Antibody variants against the phosphocarrier protein HPr

The target is the phosphocarrier protein HPr from a Deltaproteobacteria bacterium, whose residues appear without a prefix: MIVEETFEIVNEKGMHARAAGKVVALAKQFESEIYLIKDGNAVDAKSILEMMTLAAAKGSKVTVRAEGRDAQTAVAAIGAVIEDKFGEEA

The starting Fv has heavy (H:) and light (L:) chains, each numbered sequentially: VH: EVQLVESGGGLVQPGGSLRLSCAASGFTISDYPTHWVRQAPGKGLEWVASIEPNRDLTSYADSVKGRFTISADTSKNTAYLQMNSLRAEDTAVYYCARPNPNENVVSGGGTRMDYWGQGTLVTVSS VL: DIQMTQSPSSLSASVGDRVTITCRASQSEFASIAWYQQKPGKAPKLLIYSVYNLQSGVPSRFSGSRSGTDFTLTISSLQPEDFATYYCQQLDYISLTATFGQGTKVEIK

The predicted pose of the binder on its target:
Amino acid sequence: MIVEETFEIVNEKGMHARAAGKVVALAKQFESEIYLIKDGNAVDAKSILEMMTLAAAKGSKVTVRAEGRDAQTAVAAIGAVIEDKFGEEA
Amino acid sequence: EVQLVESGGGLVQPGGSLRLSCAASGFTISDYPTHWVRQAPGKGLEWVASIEPNRDLTSYADSVKGRFTISADTSKNTAYLQMNSLRAEDTAVYYCARPNPNENVVSGGGTRMDYWGQGTLVTVSS
Amino acid sequence: DIQMTQSPSSLSASVGDRVTITCRASQSEFASIAWYQQKPGKAPKLLIYSVYNLQSGVPSRFSGSRSGTDFTLTISSLQPEDFATYYCQQLDYISLTATFGQGTKVEIK
């Protein structure tokens, strides 16, 4: 199963180190392969090193793509983390 | 249009059994979780059980573990709640709920209970 | 063990009032927070998902916020159709386990 969906970065600080770390920790709970894609550049959502290169500021559009049997839940979960501002208050 | 219809409620004595159905139309049940939520008369909402067919995953509230079984039949586009060893405290309106199947956005999809049926009443009384 | 502690259990307010309802969650790592409205004899209606996000068709006077594990639903200017019972809800994505808060009944003063 392949699932992808595009989300907007809505927190003030964007996808900085702590936000990236939260996504990596969540992505590792799923068996699917998971990628975040911005401006044609894809990074492995399970790699903190790759995630740190994404540079997604507030207002950026990021596509979450997952491939595997739990792909739908994986995309939904990562999307929810993006939409709840990575747990940040602003 | 998209609908969820619960059925199978009724009056039953303590220790008895019932099977509730949640029939879906306008979408396929296999792609998203289905939830059972109950509400005792004059009380709040209580989550009961969930099923996600694509992960072969079922989950239950502690209050119903070992007595209730959730299942899905994709050929009939229907989810079921088999309730055994019923008790007076199981008396409630039982709803099924799930994410909106018309959205292409999966954001919050596994946690959103966008569509709810009308509910079916289960009364457990001597 | 997921716990949602919702307060207050009821409140009385007038049309135009600002209303706030709070839930404290005991678990949040892989879970989402949602808010529902329920009127007598009706199924619940989703208002807010993923803490902040308005469900389609929900008026902008509804908003969600958080402070740590405390989550708040705000109605900025209460309208006649807003007299209802409100529930918060947490669902864990990994285990598919869920919990509702106890509910808050909003009544006309």
């Amino acid at each position: 199963m392949i699932v992808e969906e595009t989300f907007e970065i809505v927190n003030e600080k964007g996808m900085h180190a702590r936000a990236a770390g939260k996504v990596v920790a969540l992505a590792k709970q799923f068996e699917s392969e998971i990628y975040l894609i911005k401006d044609g550049n894809a990074v492995d959502a399970k790699s903190i090193l790759e995630m740190m290169t994404l540079a997604a500021a507030k207002g950026s559009k990021v596509t979450v793509r997952a491939e595997g049997r739990d792909a739908q839940t994986a995309v939904a979960a990562i999307g929810a983390v993006i939409e709840d501002k990575f747990g940040e208050e602003a | 249009e998209v609908q969820l219809v619960e059925s199978g409620g009724g009056l039953v004595q303590p220790g008895g059994s019932l099977r509730l159905s949640c029939a879906a139309s306008g979408f396929t049940i296999s792609d998203y979780p289905t939830h059972w939520v109950r509400q005792a008369p004059g009380k709040g909402l209580e989550w009961v059980a969930s099923i996600e067919p694509n992960r072969d995953l079922t989950s239950y509230a502690d209050s119903v573990k070992g007595r209730f079984t959730i299942s899905a039949d994709t050929s009939k586009n229907t989810a079921y709640l088999q309730m055994n060893s019923l008790r007076a405290e199981d008396t409630a309106v039982y709803y099924c709920a799930r994410p909106n199947p018309n959205e292409n956005v999966v954001s919050g999809g596994g946690t959103r209970m966008d569509y709810w049926g009308q509910g079916t009443l289960v009364t457990v009384s001597s | 063990d997921i716990q949602m502690t919702q307060s207050p259990s009821s409140l009385s307010a007038s049309v135009g009032d600002r209303v706030t309802i709070t839930c404290r969650a005991s678990q949040s790592e892989f879970a989402s927070i949602a808010w529902y409205q329920q009127k007598p004899g009706k199924a619940p209606k989703l208002l807010i998902y993923s803490v902040y996000n308005l469900q389609s068709g929900v008026p902008s006077r509804f908003s969600g916020s958080r402070s740590g594990t405390d989550f708040t639903l705000t109605i900025s200017s209460l309208q006649p159709e807003d007299f209802a019972t409100y529930y918060c809800q947490q669902l864990d994505y990994i285990s598919l386990t869920a919990t509702f808060g106890q509910g808050t009944k909003v009544e006309i003063k």

All structures and binding effects described here are computed predictions, not measurements.

The first variant changes L:Phe30 to Met and L:Tyr93 to Leu, and scores about level with the starting design, which remains the reference. In CDR-L1, the phenylalanine rests on helical Ala25, Leu26 and Gln29, whereas methionine finds no lasting contact. In CDR-L3, leucine keeps the tyrosine's contact with Ala77 but loses Ala80. New hydrogen bonds from the H:Ser107 backbone to Glu5 and from L:Ser67 to Glu89 may compensate.

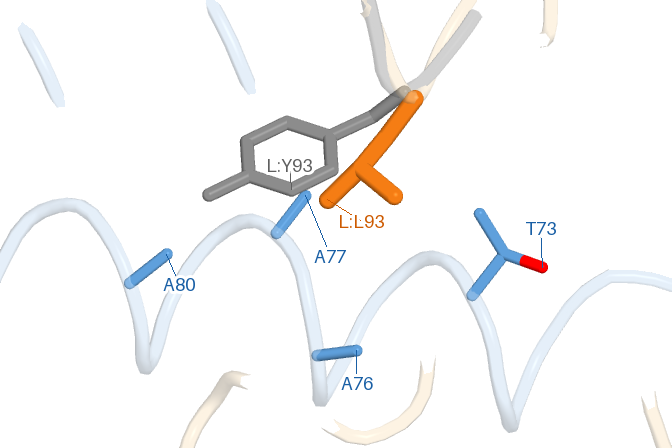
L:Tyr93 to Leu near Thr73, Ala76, Ala77 and Ala80, with the old side chain gray, the new one orange and target residues blue. Throughout, dashed lines are the polar contacts of just the one model drawn; a bond that most other predictions lack is treated as absent in the text.

With H:Arg55 to Asn and H:Ser107 to Glu, the modelled interaction gets much weaker. The CDR-H2 arginine lies against Asp70 and Thr73, while the CDR-H3 serine grazes Phe7 and Glu83. No reliable binding arrangement emerges for the variant, but removing a positive charge and adding a negative one plausibly suits this acidic surface poorly.

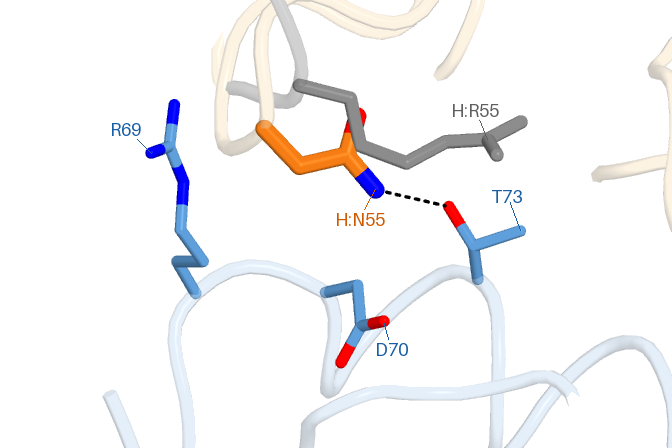
H:Arg55 to Asn beside Arg69, Asp70 and Thr73.

Pairing H:Arg55 to His with L:Ser50 to Pro also scores far below the reference. Histidine is shorter than arginine and mostly uncharged, and proline lacks the hydroxyl with which the CDR-L2 serine hydrogen bonds to Glu83. The variant's placement is uncertain, and either edit could be responsible.

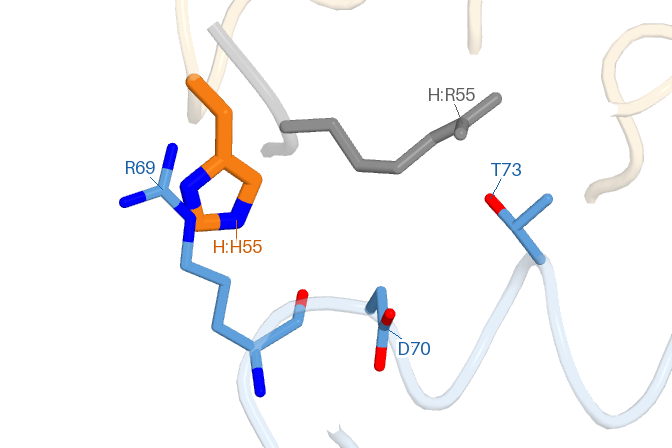
H:Arg55 to His, overlaid on the reference pose near Arg69, Asp70 and Thr73.

The single edit L:Ile94 to Val makes the modelled interaction stronger, and this variant becomes the reference. Isoleucine in CDR-L3 touches Gln29 and the target's Phe30; valine retains only Gln29, while H:Val106 gains packing on Phe7. The smaller side chain may let the antibody settle differently, although the contacts do not establish this.

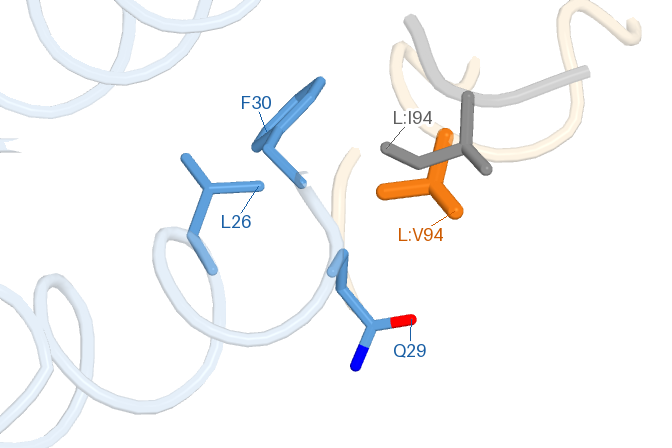
L:Ile94 to Val beside the target's Leu26, Gln29 and Phe30.

Changing L:Tyr52 to Lys and L:Asn53 to His, both in CDR-L2, gives a much weaker modelled interaction. The tyrosine packs against Asp84 and Lys85 and hydrogen bonds to the Glu88 backbone, whereas the asparagine here only brushes Glu83. The variant cannot be placed with confidence, but loss of the ring and a new positive charge near Lys85 are possible causes.

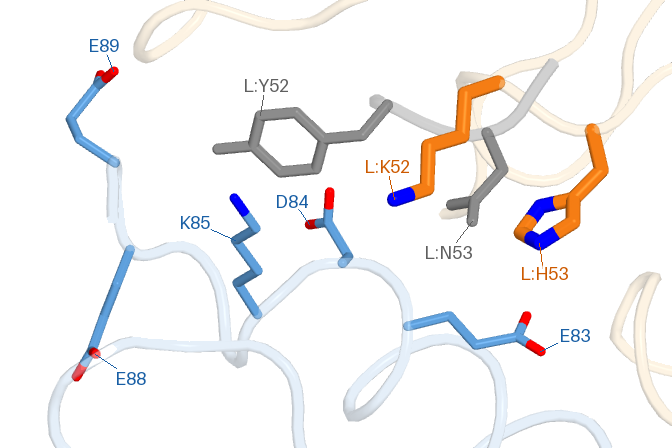
L:Tyr52 to Lys and L:Asn53 to His near Glu83, Asp84, Lys85 and Glu88.

A variant carrying H:Gly108 to Trp and L:Val94 to Lys scores far below the reference. The CDR-H3 glycine hydrogen bonds to Glu83 through its backbone, a close approach that may leave no room for tryptophan. Lysine puts a long, charged chain where valine meets Gln29. No dependable model of the complex is available to separate these effects.

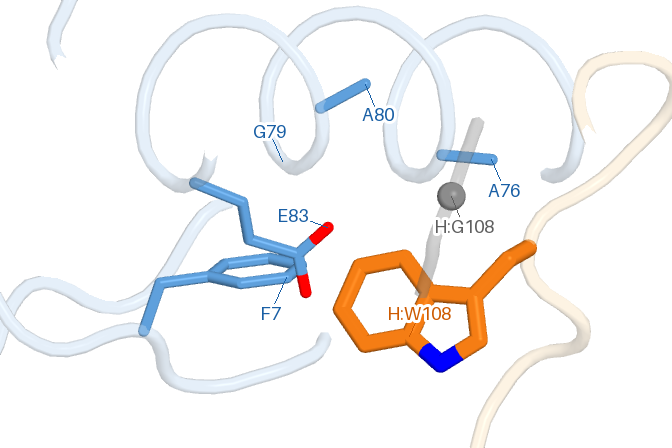
H:Gly108 to Trp, overlaid on the reference pose near Phe7, Ala76, Ala80 and Glu83.

H:Pro53 to Leu with H:Val106 to Ala leaves the modelled interaction essentially unchanged, and neither is kept. In CDR-H2, a glancing contact with Arg69 becomes a backbone hydrogen bond, and H:Asn104 gains a bond to Glu5. Alanine in CDR-H3 still meets Glu5, Phe7 and Ala76, suggesting that valine's extra bulk is dispensable.

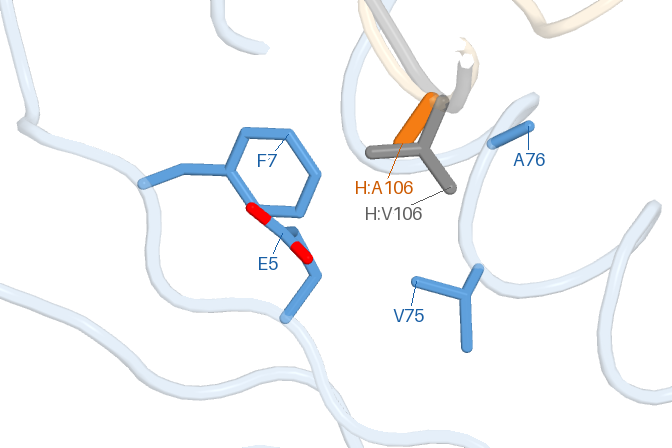
H:Val106 to Ala beside Glu5, Phe7, Val75 and Ala76.

When L:Ser50 goes to Tyr and L:Tyr52 to Arg, the modelled interaction weakens sharply. The serine sits against Glu83, where a large ring may not fit, and arginine replaces the ring lying on Asp84 and Lys85. The resulting arrangement is uncertain, but nearby acidic residues are apparently not enough to make this pair favorable.

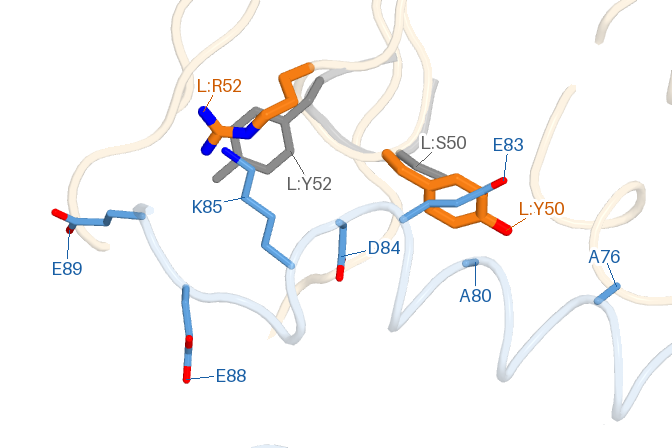
L:Ser50 to Tyr and L:Tyr52 to Arg, overlaid on the reference pose near Glu83, Asp84, Lys85 and Glu88.

The combination of H:Arg55 to Ala and H:Ser107 to Glu scores below the reference. Alanine keeps Asp70 but loses Thr73. The serine now hydrogen bonds to Glu83 in the reference, whereas glutamate makes no stable contact, perhaps through charge repulsion. H:Glu52 also loses its bond to Thr73, and H:Val106 leaves Phe7 and Ala76. A new bond from L:Ser32 to Asp84 and L:Val94 packing on the target's Phe30 do not make up the difference.

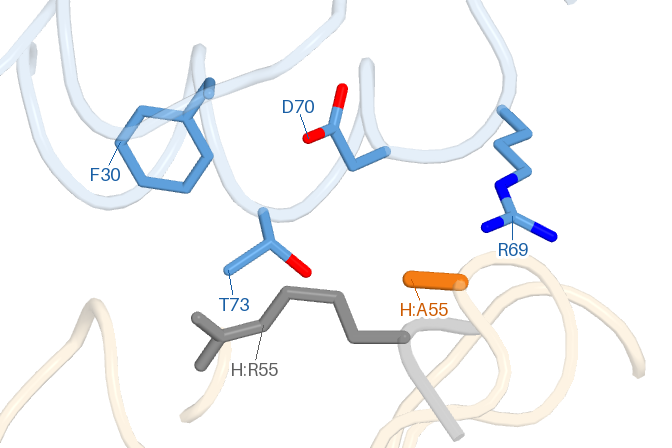
H:Arg55 to Ala near Arg69, Asp70 and Thr73.

On its own, H:Asn102 to Phe scores about the same as the reference and is not retained. Neither side chain at this CDR-H3 position engages the target consistently. H:Val106 loses Phe7 and Ala76, and H:Gly108 its bond to Glu83, at no evident cost.

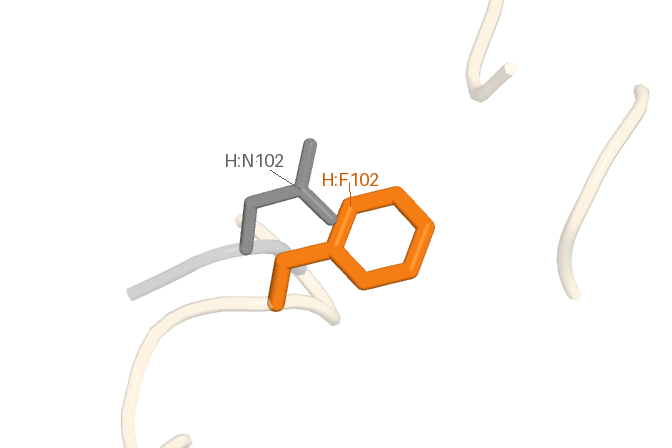
H:Asn102 to Phe, with no target residue close enough to draw.

The modelled interaction changes little with H:Asn54 to Ser and H:Val106 to Leu, so the reference stands. In CDR-H2, a backbone hydrogen bond to Arg69 gives way to faint contacts with Arg69 and Thr73. Leucine keeps Glu5 and Ala76 but not Phe7, while H:Asn104 bonds to Glu5. H:106 thus seems to tolerate aliphatic side chains of several sizes.

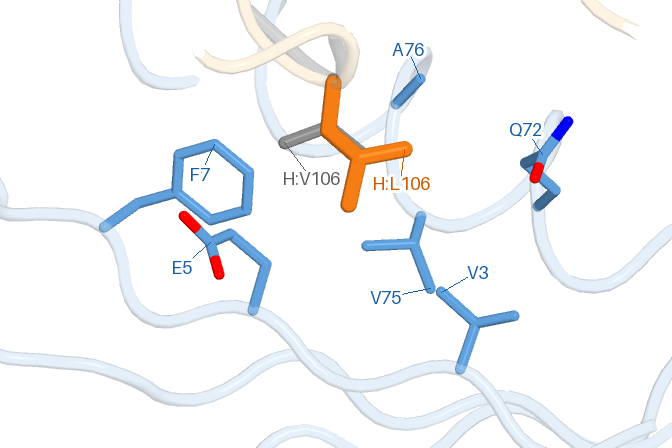
H:Val106 to Leu near Glu5, Phe7, Val75 and Ala76.

In CDR-H1, H:Asp31 to Thr and H:Tyr32 to Leu together score level with the reference and are not carried forward. Threonine hydrogen bonds to Gln72, which aspartate scarcely reaches, and leucine packs on Gln72 as tyrosine does. L:Ser32 gains a bond to Asp84 while H:Arg55 loses Thr73, so gains and losses may cancel.

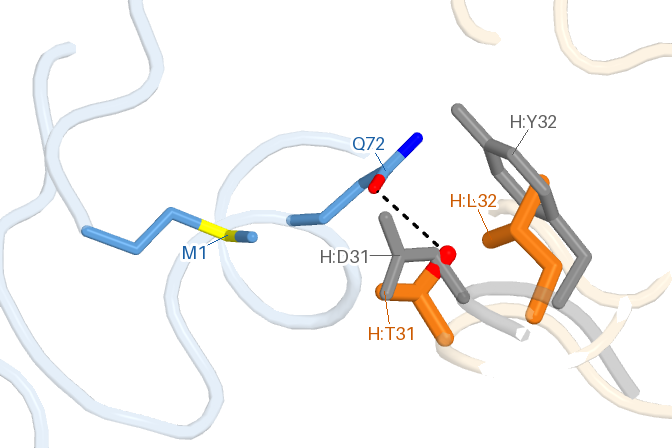
H:Asp31 to Thr and H:Tyr32 to Leu beside Met1 and Gln72.

With H:Pro101 to Tyr and L:Ile33 to Leu, the modelled interaction gets stronger, and both edits enter the reference. The CDR-H3 proline has no persistent contact, whereas tyrosine lies on helical Gln72 and Ala76, and H:Gly110 forms a backbone-to-backbone hydrogen bond with Ala76. H:Tyr32 loses packing on Gln72, H:Val106 on Phe7, and H:Ser107 its bond to Glu83. The new ring is a plausible contributor, although L:33 in CDR-L1, without steady contact in either form, could act indirectly.

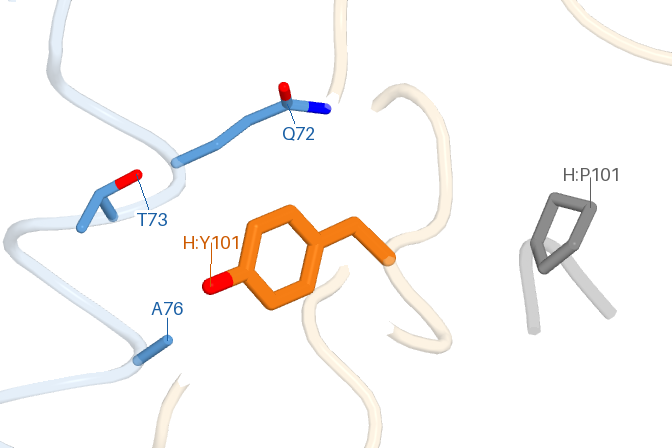
H:Pro101 to Tyr near Gln72, Thr73 and Ala76, with the earlier binder overlaid on the new pose.

Changing H:Gly110 to Arg and L:Val94 to Thr makes the modelled interaction weaker. Arginine packs on Phe7 and forms a salt bridge with Glu83, but the glycine's backbone bond to Ala76 is gone. Threonine meets Gln29 as valine does. Lost flexibility in CDR-H3 or the added polarity at L:94 may outweigh the salt bridge.

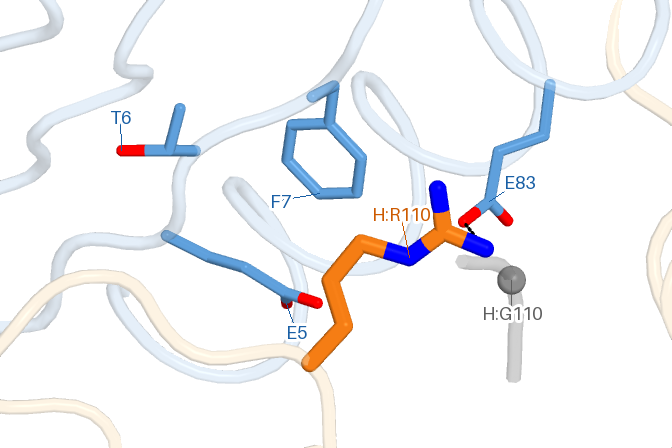
H:Gly110 to Arg near Glu5, Phe7 and Glu83, with the earlier binder overlaid on the new pose.

L:Tyr93 to Arg alone scores far below the reference. The tyrosine covers Ala77 and Ala80, a nonpolar patch of helix with no partner for a charge. The variant has no convincing placement, but the earlier tolerance of leucine suggests that hydrophobic character matters more than the ring itself.

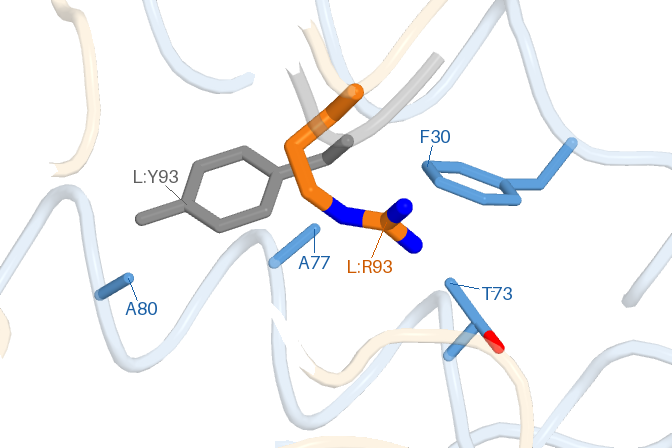
L:Tyr93 to Arg, overlaid on the reference pose near Thr73, Ala77 and Ala80.

Combining H:Asn102 to Phe with L:Val51 to Ala scores above the reference and replaces it. Where asparagine just reaches Gln72, phenylalanine packs on Glu5, Phe7, Val75 and Ala76, spanning strand and helix. Alanine in CDR-L2 largely withdraws from Asp84. H:Tyr32 packs on and bonds to Gln72, and H:Tyr101 bonds to Thr73, while H:Glu52 packing on Thr73 and the backbone bonds from H:Gly110 to Ala76 and L:Gly68 to Glu89 disappear. Since H:Phe102 made no difference earlier, H:Tyr101 may help position it, but the light-chain edits could also contribute.

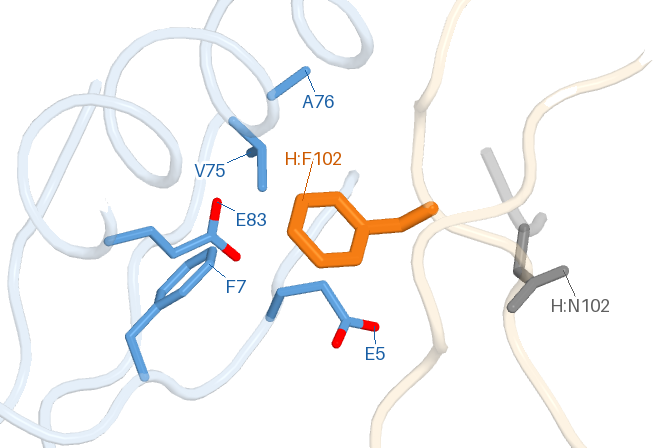
H:Asn102 to Phe near Glu5, Phe7, Val75 and Ala76, with the earlier binder overlaid on the new pose.

This variant is the best overall. It carries H:Tyr101, H:Phe102, L:Leu33, L:Ala51 and L:Val94, and its modelled interaction is much stronger than that of the starting design: VH: EVQLVESGGGLVQPGGSLRLSCAASGFTISDYPTHWVRQAPGKGLEWVASIEPNRDLTSYADSVKGRFTISADTSKNTAYLQMNSLRAEDTAVYYCARPNYFENVVSGGGTRMDYWGQGTLVTVSS VL: DIQMTQSPSSLSASVGDRVTITCRASQSEFASLAWYQQKPGKAPKLLIYSAYNLQSGVPSRFSGSRSGTDFTLTISSLQPEDFATYYCQQLDYVSLTATFGQGTKVEIK

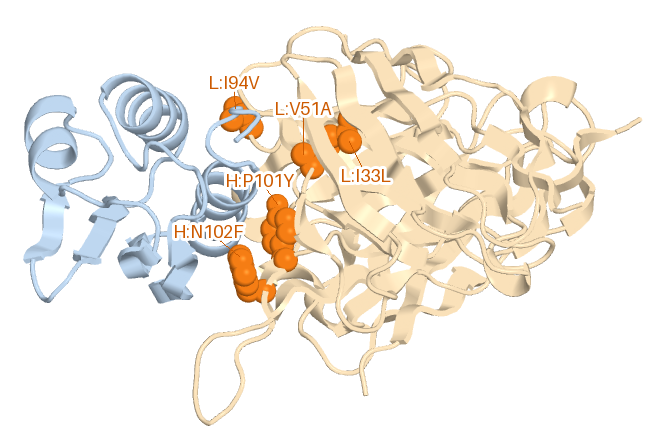
The final complex, with HPr pale blue, the antibody pale orange and changed side chains as orange spheres.

The predictions favor hydrophobic cover of the helix from Gln72 to Ala80 and the adjoining Phe7, supplied by the rings of H:Tyr101, H:Phe102 and L:Tyr93, with a compact valine at L:94 against Gln29. Around this core they favor keeping the polar contacts: H:Tyr32 with Gln72, H:Glu52 with Thr73, a long, basic H:Arg55 along Asp70, a small hydroxyl at L:Ser50 for Glu83, and L:Tyr52 over Asp84 and Lys85. H:Arg112 and the framework residue L:Arg66 form salt bridges with Glu83 and Asp84, respectively, though neither is varied.

The clearest thing to avoid is a positive charge at L:93. On the less certain evidence of paired edits, the predictions also disfavor glutamate at H:107, bulky replacements for H:Gly108 and H:Gly110, proline or tyrosine at L:50, basic residues at L:52, and polar or charged residues at L:94.